A binding site made mostly of loops poses an awkward chemical problem. This one, on an HNH nuclease domain-containing protein from Streptomyces, mixes arginines and acidic residues with prolines and glycines. A binder must repay the polar groups for the water it strips from them, and it must do so where opposite charges lie close together.

The target sequence: MARKVKELEGDQCQICGTALRYLNRPYSEAAHIRGLGRPHHGPDELQNLLCLCANCHVLFDGLEIYVAPDGLVRGTRGSREPRPLRRDPRHPMDEAHLGYHRNLCNLNARKPAAD

The starting binder, a nanobody (VHH): EVQLVESGGGLVQPGGSLRLSCAASGFTFSSYNMAWFRQAPGKEREFVAESQTNGRAYYGASVVGRFTMSRDDSKNTVYLQMNSLRAEDTAVYYCAAARQPVGLSTGDYWGQGTLVTVSS

The two are predicted to dock like this:
Amino acid sequence: MARKVKELEGDQCQICGTALRYLNRPYSEAAHIRGLGRPHHGPDELQNLLCLCANCHVLFDGLEIYVAPDGLVRGTRGSREPRPLRRDPRHPMDEAHLGYHRNLCNLNARKPAAD
Amino acid sequence: EVQLVESGGGLVQPGGSLRLSCAASGFTFSSYNMAWFRQAPGKEREFVAESQTNGRAYYGASVVGRFTMSRDDSKNTVYLQMNSLRAEDTAVYYCAAARQPVGLSTGDYWGQGTLVTVSS
Repeated sequence: MARKVKELEGDQCQICGTALRYLNRPYSEAAHIRGLGRPHHGPDELQNLLCLCANCHVLFDGLEIYVAPDGLVRGTRGSREPRPLRRDPRHPMDEAHLGYHRNLCNLNARKPAAD
Repeated sequence: EVQLVESGGGLVQPGGSLRLSCAASGFTFSSYNMAWFRQAPGKEREFVAESQTNGRAYYGASVVGRFTMSRDDSKNTVYLQMNSLRAEDTAVYYCAAARQPVGLSTGDYWGQGTLVTVSS
């Protein structure tokens, strides 16, 4: 599924629109919305994947940004201007996975900064 | 010398449709990605749609399924068909052109905008 989501979104970041090239080839990363394996048990399917650049992938996995129910990408601590998630119309998305990730972001926002 | 001229804005009821046009001149149209952005009062400019030279099209998640962008290279024109309009679609809509995908750049050229008001 990782190769499929990158092909579908044309190796362009769905958050910032970045179209990187690395070693003279397109470069992007497939990000699982709900993580595979323990403890999250997310499925390996297109509905659970985003195509992201490295920077946005780090922020997403780090719970610093999330996709809101209105389709806008927001900062977990409110520090970022909202922007729409970019989508190819053929890319199916599952709100259950986005909601799962968003809940992790909400829980993370209640934690104090690391000492 | 470079011009992007939007037209087709107006007042429309919720659930209605409008078709925006953007006529381009002064550059090699077929070499540029074309995009629509919008800006509601008091808000930051928001990506709406992009039609890339490679034939790919992208949409903001808030409009995907309702808006369709198209381009006609023979007329140097892009269109935005807006269906199922909602009050939150009220904004000034801007046409933009860029050599790179719009997400890394704010556009090389911009139009002056056309107002769309969705109100009952």

The structures and outcomes described here were all computed, with no measurement of affinity behind them. Residues are numbered sequentially along each chain, not by an antibody scheme. In each round, a script made one or more swaps in the incumbent, the best design so far, and the variant was compared with it.

Round 1 made the swap L104N in CDR3, which was predicted to have a neutral influence on binding. The leucine had only grazed the target's C16, and the asparagine brushed target residues I15, C16 and R83 just as lightly. Trading a hydrocarbon for an amide tends to be costly at a buried position, so the indifference suggested that this one was little buried in the starting pose. The starting design stayed.

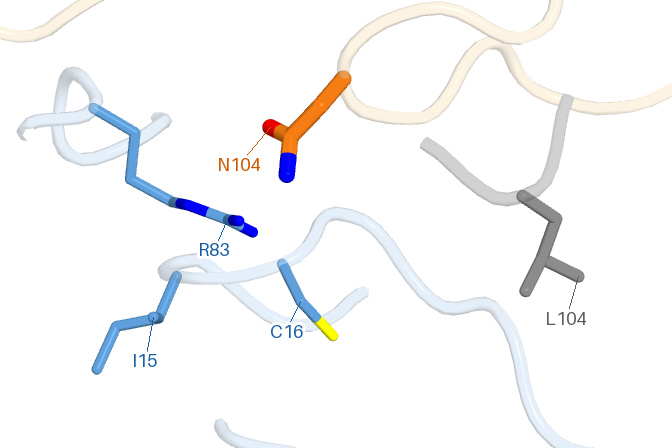
L104N near target residues I15, C16 and R83, with the old binder laid onto the new pose, the old side chain in gray, the new one in orange and the target's residues in blue. In every panel, a dashed line is a polar contact in that particular model; the description keeps to bonds found in a majority of the models.

Round 2 tried G107A in CDR3, and the variant was dropped as a worse predicted binder. The glycine had made no steady contact with the target, yet with alanine the complex could not be modelled with confidence. The contacts did not explain this. Glycine allows backbone angles that other residues resist, and the loop may have needed that freedom.

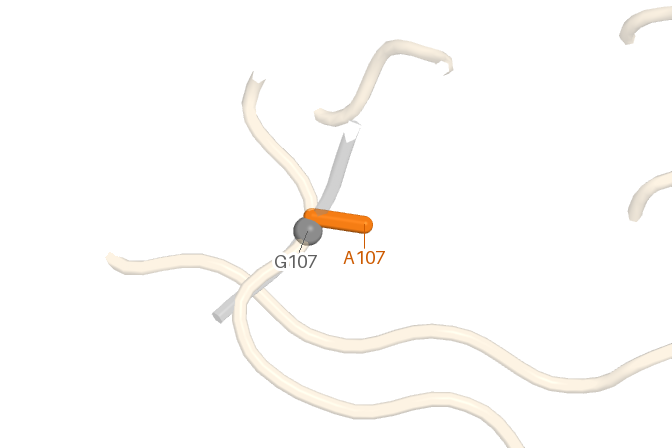
G107A in the binder, with no target residue near enough to be drawn.

In round 3, A57S in CDR2 left the predicted affinity about where it was. Alanine and serine both lay at the fringe of the target's R87, D88 and P89. The added hydroxyl found no hydrogen-bond partner on the target and was presumably too small to get in the way. The swap was not kept.

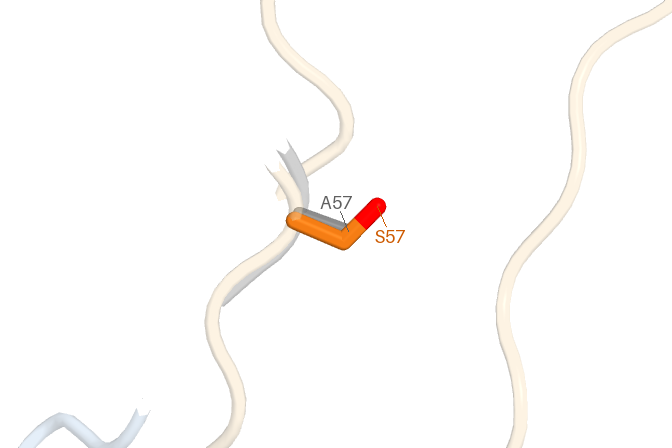
A57S in the binder, shown without target residues.

Round 4 introduced Y59R in CDR2, and the modelled hold on the target was far looser than the incumbent's. The tyrosine had packed against the target's P89 while its backbone hydrogen-bonded to the backbone of the target's R87. With arginine, no reliable pose emerged. An aromatic face suits a proline ring, and the swap probably gave up that fit while bringing a positive charge to an arginine-rich stretch. Y59 stayed.

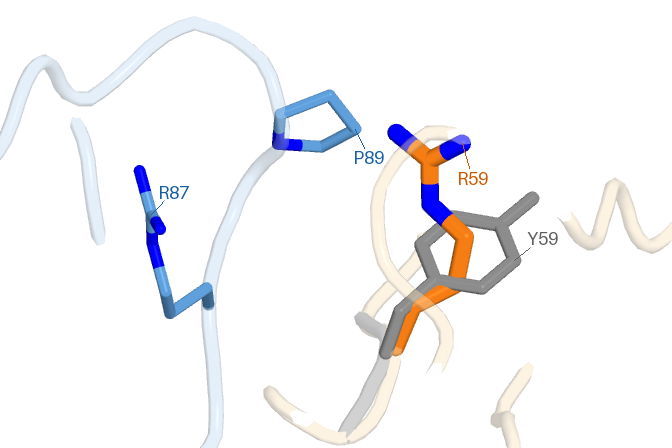
Y59R beside target residues R87 and P89, with the variant laid onto the earlier design's pose.

For the binder carrying G103Y in CDR3, in round 5, the predicted association was on par with the incumbent's. The glycine had lacked any steady contact, whereas the tyrosine lay against the target's C16 and G17. A new contact need not bring a net gain, and the cost of ordering a large side chain may have cancelled this one. The starting design remained the incumbent.

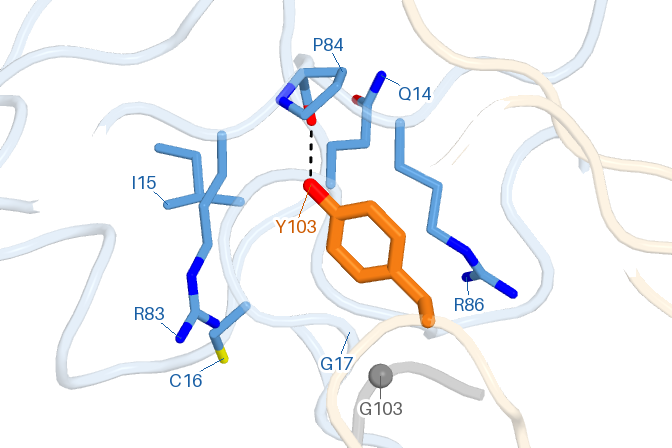
G103Y with target residues Q14 to G17, R83, P84 and R86, the old binder superposed on the new pose.

Round 6 combined S31N in CDR1 with Q52N and Y58H in CDR2, and gave a stronger predicted binder. Position 31 had no steady contact before or after. At position 52, the shorter amide kept the hydrogen bond to the target's Q12. At position 58, tyrosine had packed against the target's E9, Q12 and R86, hydrogen-bonding to Q12 and to the backbone of E9. Histidine still rested on Q12 and R86, and bonded to the side chains of both E9 and Q12.

The pose also shifted. The binder's V64 gained packing with the target's D88, and the binder's E44 no longer sat near the like charge of the target's E81. The binder's A61 lost its packing with the target's G71 and its backbone hydrogen bond to the target's L85. No single swap could claim the credit from this round alone, and all three were carried forward in the new incumbent.

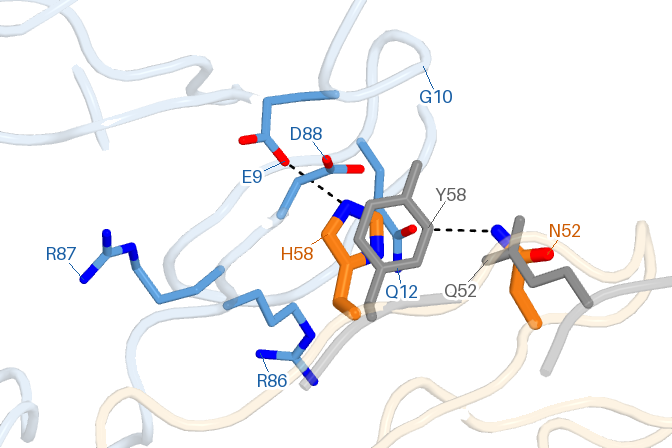
Y58H and Q52N among target residues E9, G10, Q12, R86, R87 and D88.

In round 7, S105I in CDR3 was predicted to disfavor binding heavily. The serine had been in glancing contact with the target's E81, and the isoleucine variant could not be placed on the target with confidence. A small hydroxyl is a comfortable neighbor for a carboxylate, whereas a branched hydrocarbon may have crowded it or distorted the binder's loop. The serine was retained.

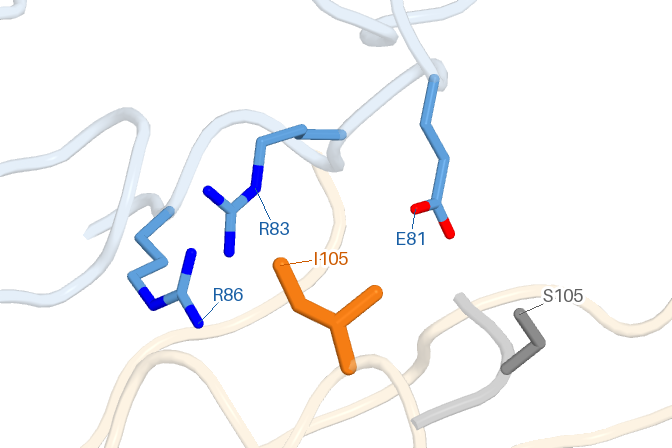
S105I near target residues E81, R83 and R86, with the variant placed in the earlier design's pose.

Round 8 restored the original tyrosine with H58Y, and the variant was dropped because its computed binding was far worse. Histidine had hydrogen-bonded to the side chains of the target's E9 and Q12. Tyrosine packed against those residues and the target's R86, but bonded only to the backbone of E9, and the binder's V64 lost touch with the target's D88. This reversal isolated position 58 and showed that histidine mattered, at least alongside N31 and N52. Its compact ring, able both to donate and to accept a hydrogen bond, plausibly fitted the two polar partners better.

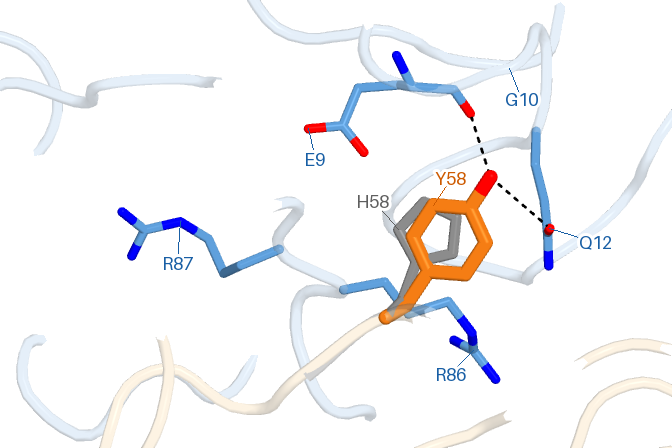
H58Y with target residues E9, G10, Q12, R86 and R87.

Round 9 brought N52T, Y59W and L104A together, and they weakened the predicted affinity. Threonine lost the asparagine's hydrogen bond to the target's Q12. Tryptophan preserved both the backbone bond to the target's R87 and the packing against P89. L104 had by now settled against the target's L72, P82 and P84, and alanine gave this up, merely skimming the target's R83 and R86. The losses at binder positions 52 and 104 were the likelier causes, although the blame could not be divided. None of the swaps was kept.

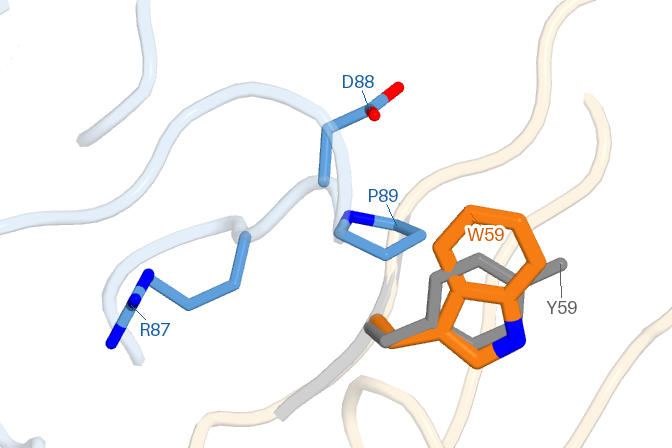
Y59W beside target residues R87, D88 and P89.

With R56K in CDR2, in round 10, the modelled hold was firmer than the incumbent's. The arginine had hydrogen-bonded to the target's backbone at L8 and E9 and packed against E9 and G10. Lysine kept the L8 bond and the E9 packing, and like arginine it formed a salt bridge with the target's D88 while lying near the positive charge of the target's R90. Meanwhile the binder's H58 gained packing against E9 and a bond to its backbone. The slimmer cation may have let the histidine settle closer. K56 was carried forward.

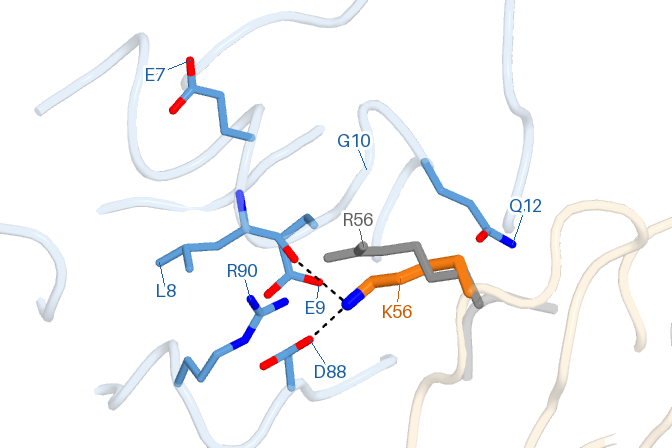
R56K among target residues E7 to G10, Q12, D88 and R90.

For the binder carrying P101N in CDR3, in round 11, the predicted association was strongly disfavored. The proline had rested on the target's G17, and the asparagine variant yielded no trustworthy pose. Glycine leaves its backbone open to a close approach by a compact ring, and proline also restricts the shape of its own loop. Either feature could have been lost with a flexible, polar residue. The incumbent stood.

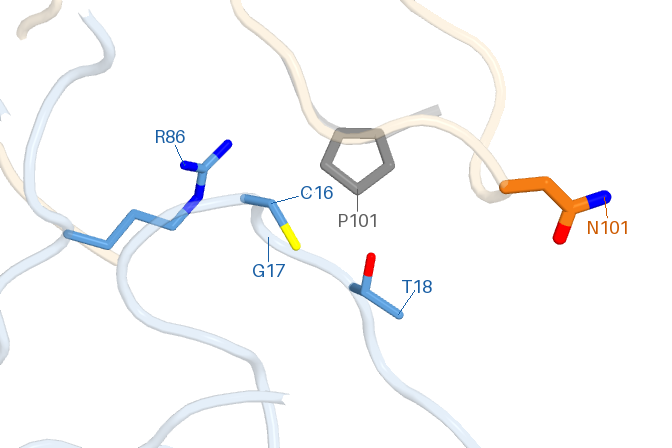
P101N near target residues C16, G17, T18 and R86, with the variant laid onto the earlier design's pose.

Round 12 tested Y59F, which was predicted to be an equally effective binder. Phenylalanine kept the backbone bond to the target's R87 and the packing against P89, although the binder's H58 lost its bond to the backbone of the target's E9. Read alongside the arginine result, this suggested that the ring mattered at position 59 and the hydroxyl was dispensable. The incumbent kept its tyrosine.

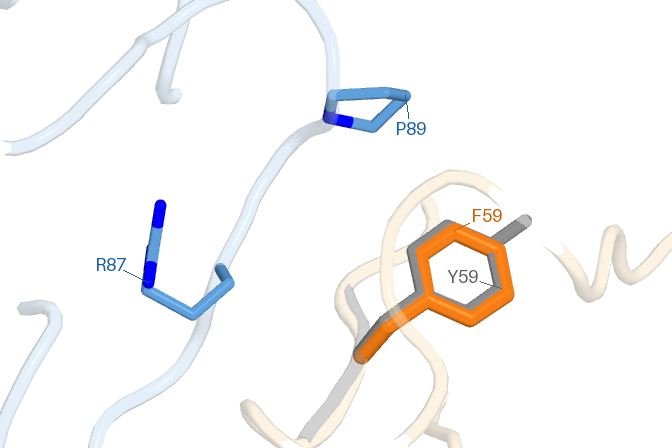
Y59F beside target residues R87 and P89.

In round 13, the combination of A57K, P101Y and L104Y was predicted to disfavor binding by a wide margin. Lysine at 57, like alanine, only grazed the target's D88. Tyrosine at 101 kept contact with the target's G17 and added packing and a hydrogen bond to T18. Tyrosine at 104 lay against the target's R83 and P84, giving up the leucine's contacts with L72 and P82.

In the binder's framework, F47 gained packing with the target's R86 and A61 with the target's G71, but V64 left the target's D88, and E44 again approached the like charge of the target's E81. Losing the proline's rigidity or the leucine's fit might have outweighed the new contacts, but the round could not separate these effects. All three swaps were discarded.

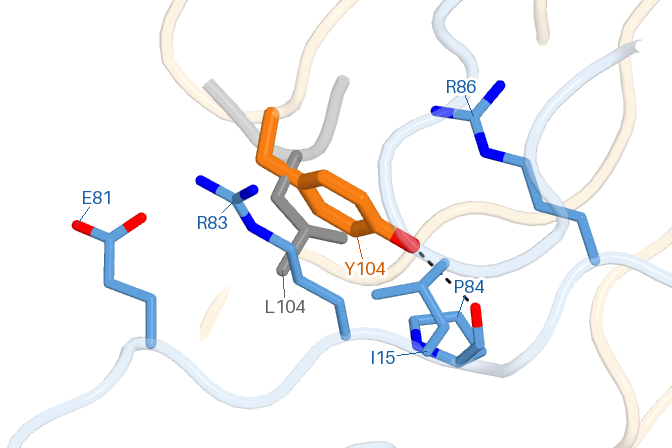
L104Y with target residues I15, E81, R83, P84 and R86, the old binder superposed on the new pose.

Round 14 made N52K, a variant dropped for far worse predicted binding. The asparagine had hydrogen-bonded to the target's Q12, whereas with lysine the placement of the binder became uncertain. Both amides tried at this position had made that bond, and threonine had not. A long cation was probably a poor substitute, particularly with the target's R86 in the neighborhood.

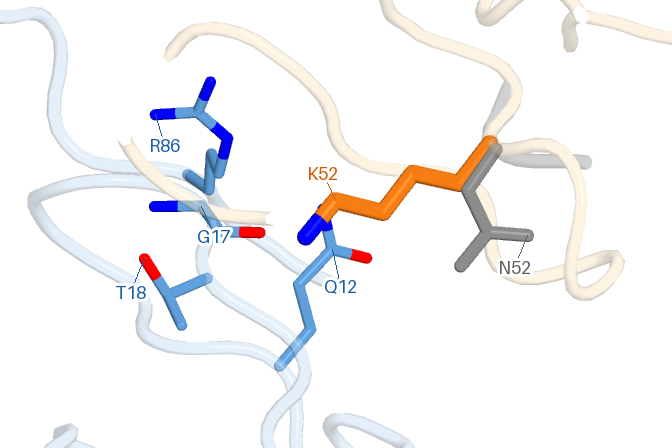
N52K near target residues Q12, G17, T18 and R86, with the variant placed in the earlier design's pose.

In round 15, V102F in CDR3 improved the predicted affinity. Valine and phenylalanine both hydrogen-bonded through their backbone to the target's R86, and the only change elsewhere was that the binder's H58 lost its bond to the backbone of the target's E9. The contacts therefore did not account for the gain, though the larger side chain may have steadied the loop. F102 joined the incumbent.

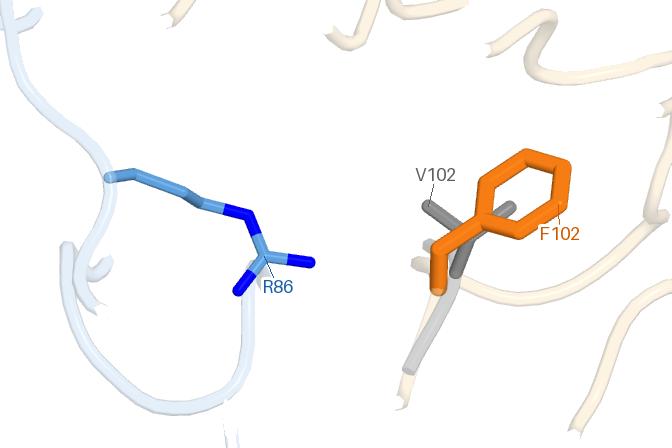
V102F beside the target's R86.

Round 16 tried P101L, and the modelled hold was far looser than the incumbent's. Where proline had packed against the target's G17, leucine made no steady contact, and the binder's L104 also came away from the target's L72 and P82. A polar and a nonpolar replacement had now each fared badly on their own, which suggested that proline supplied a loop shape that also positioned L104. The swap was rejected.

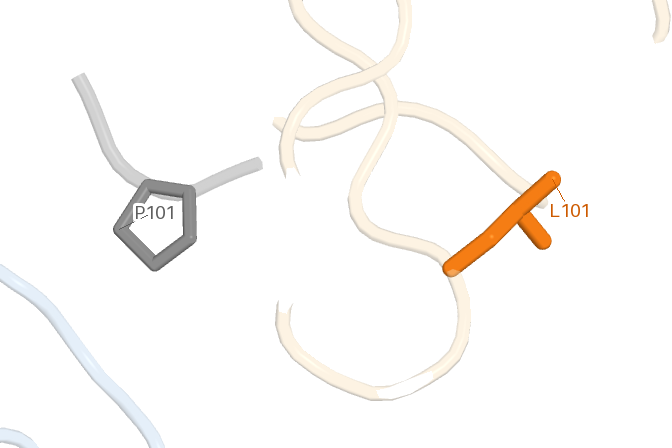
P101L, with the old binder laid onto the new pose and no target residue close enough to be drawn.

The best design overall was the incumbent from round 15, which carried S31N, Q52N, R56K, Y58H and V102F. It was predicted to bind far better than the starting design, and its interface was modelled with confidence.

Its sequence: EVQLVESGGGLVQPGGSLRLSCAASGFTFSNYNMAWFRQAPGKEREFVAESNTNGKAHYGASVVGRFTMSRDDSKNTVYLQMNSLRAEDTAVYYCAAARQPFGLSTGDYWGQGTLVTVSS

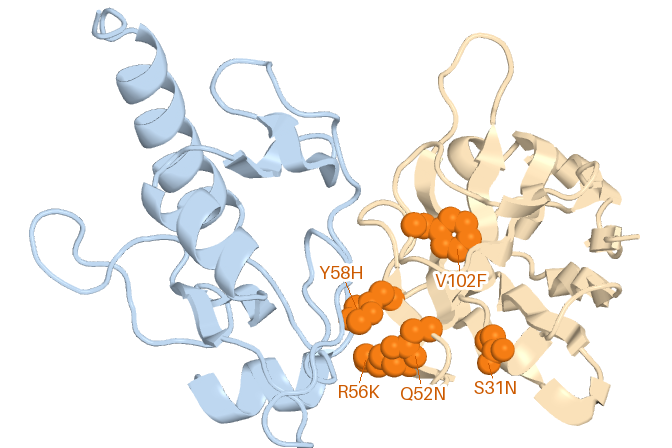
The whole final complex, with the target in pale blue, the binder in pale orange and the side chains that differ from the start as orange spheres.

Taken together, the predictions favored a closely fitted polar CDR2. A short amide at binder position 52 and histidine at 58 shared the target's Q12, and the histidine also bonded to the target's E9. The binder's E50, never varied, bonded to Q12 as well and formed a salt bridge with the target's R86. Lysine was preferred over arginine at 56, opposite the target's D88. Position 59 called for an aromatic ring, tyrosine or phenylalanine, against the target's P89, with its backbone paired to the target's R87. The framework residues F47 and V64, also untested, added packing against the target's P84 and R87 to P89, respectively.

In CDR3, the predictions favored proline at 101 against the target's G17, phenylalanine over valine at 102, and glycine at 107. They also favored the small, polar serine at 105, which in the final model hydrogen-bonded to the target's E81. Leucine at 104 covered the target's L72, P82 and P84, although it was never tested alone in that pose. The changes to avoid, by the same predictions, were a long cation at 52 or 59, a return to tyrosine at 58, a bulky hydrocarbon at 105, and replacement of the proline or glycine that appeared to give CDR3 its shape.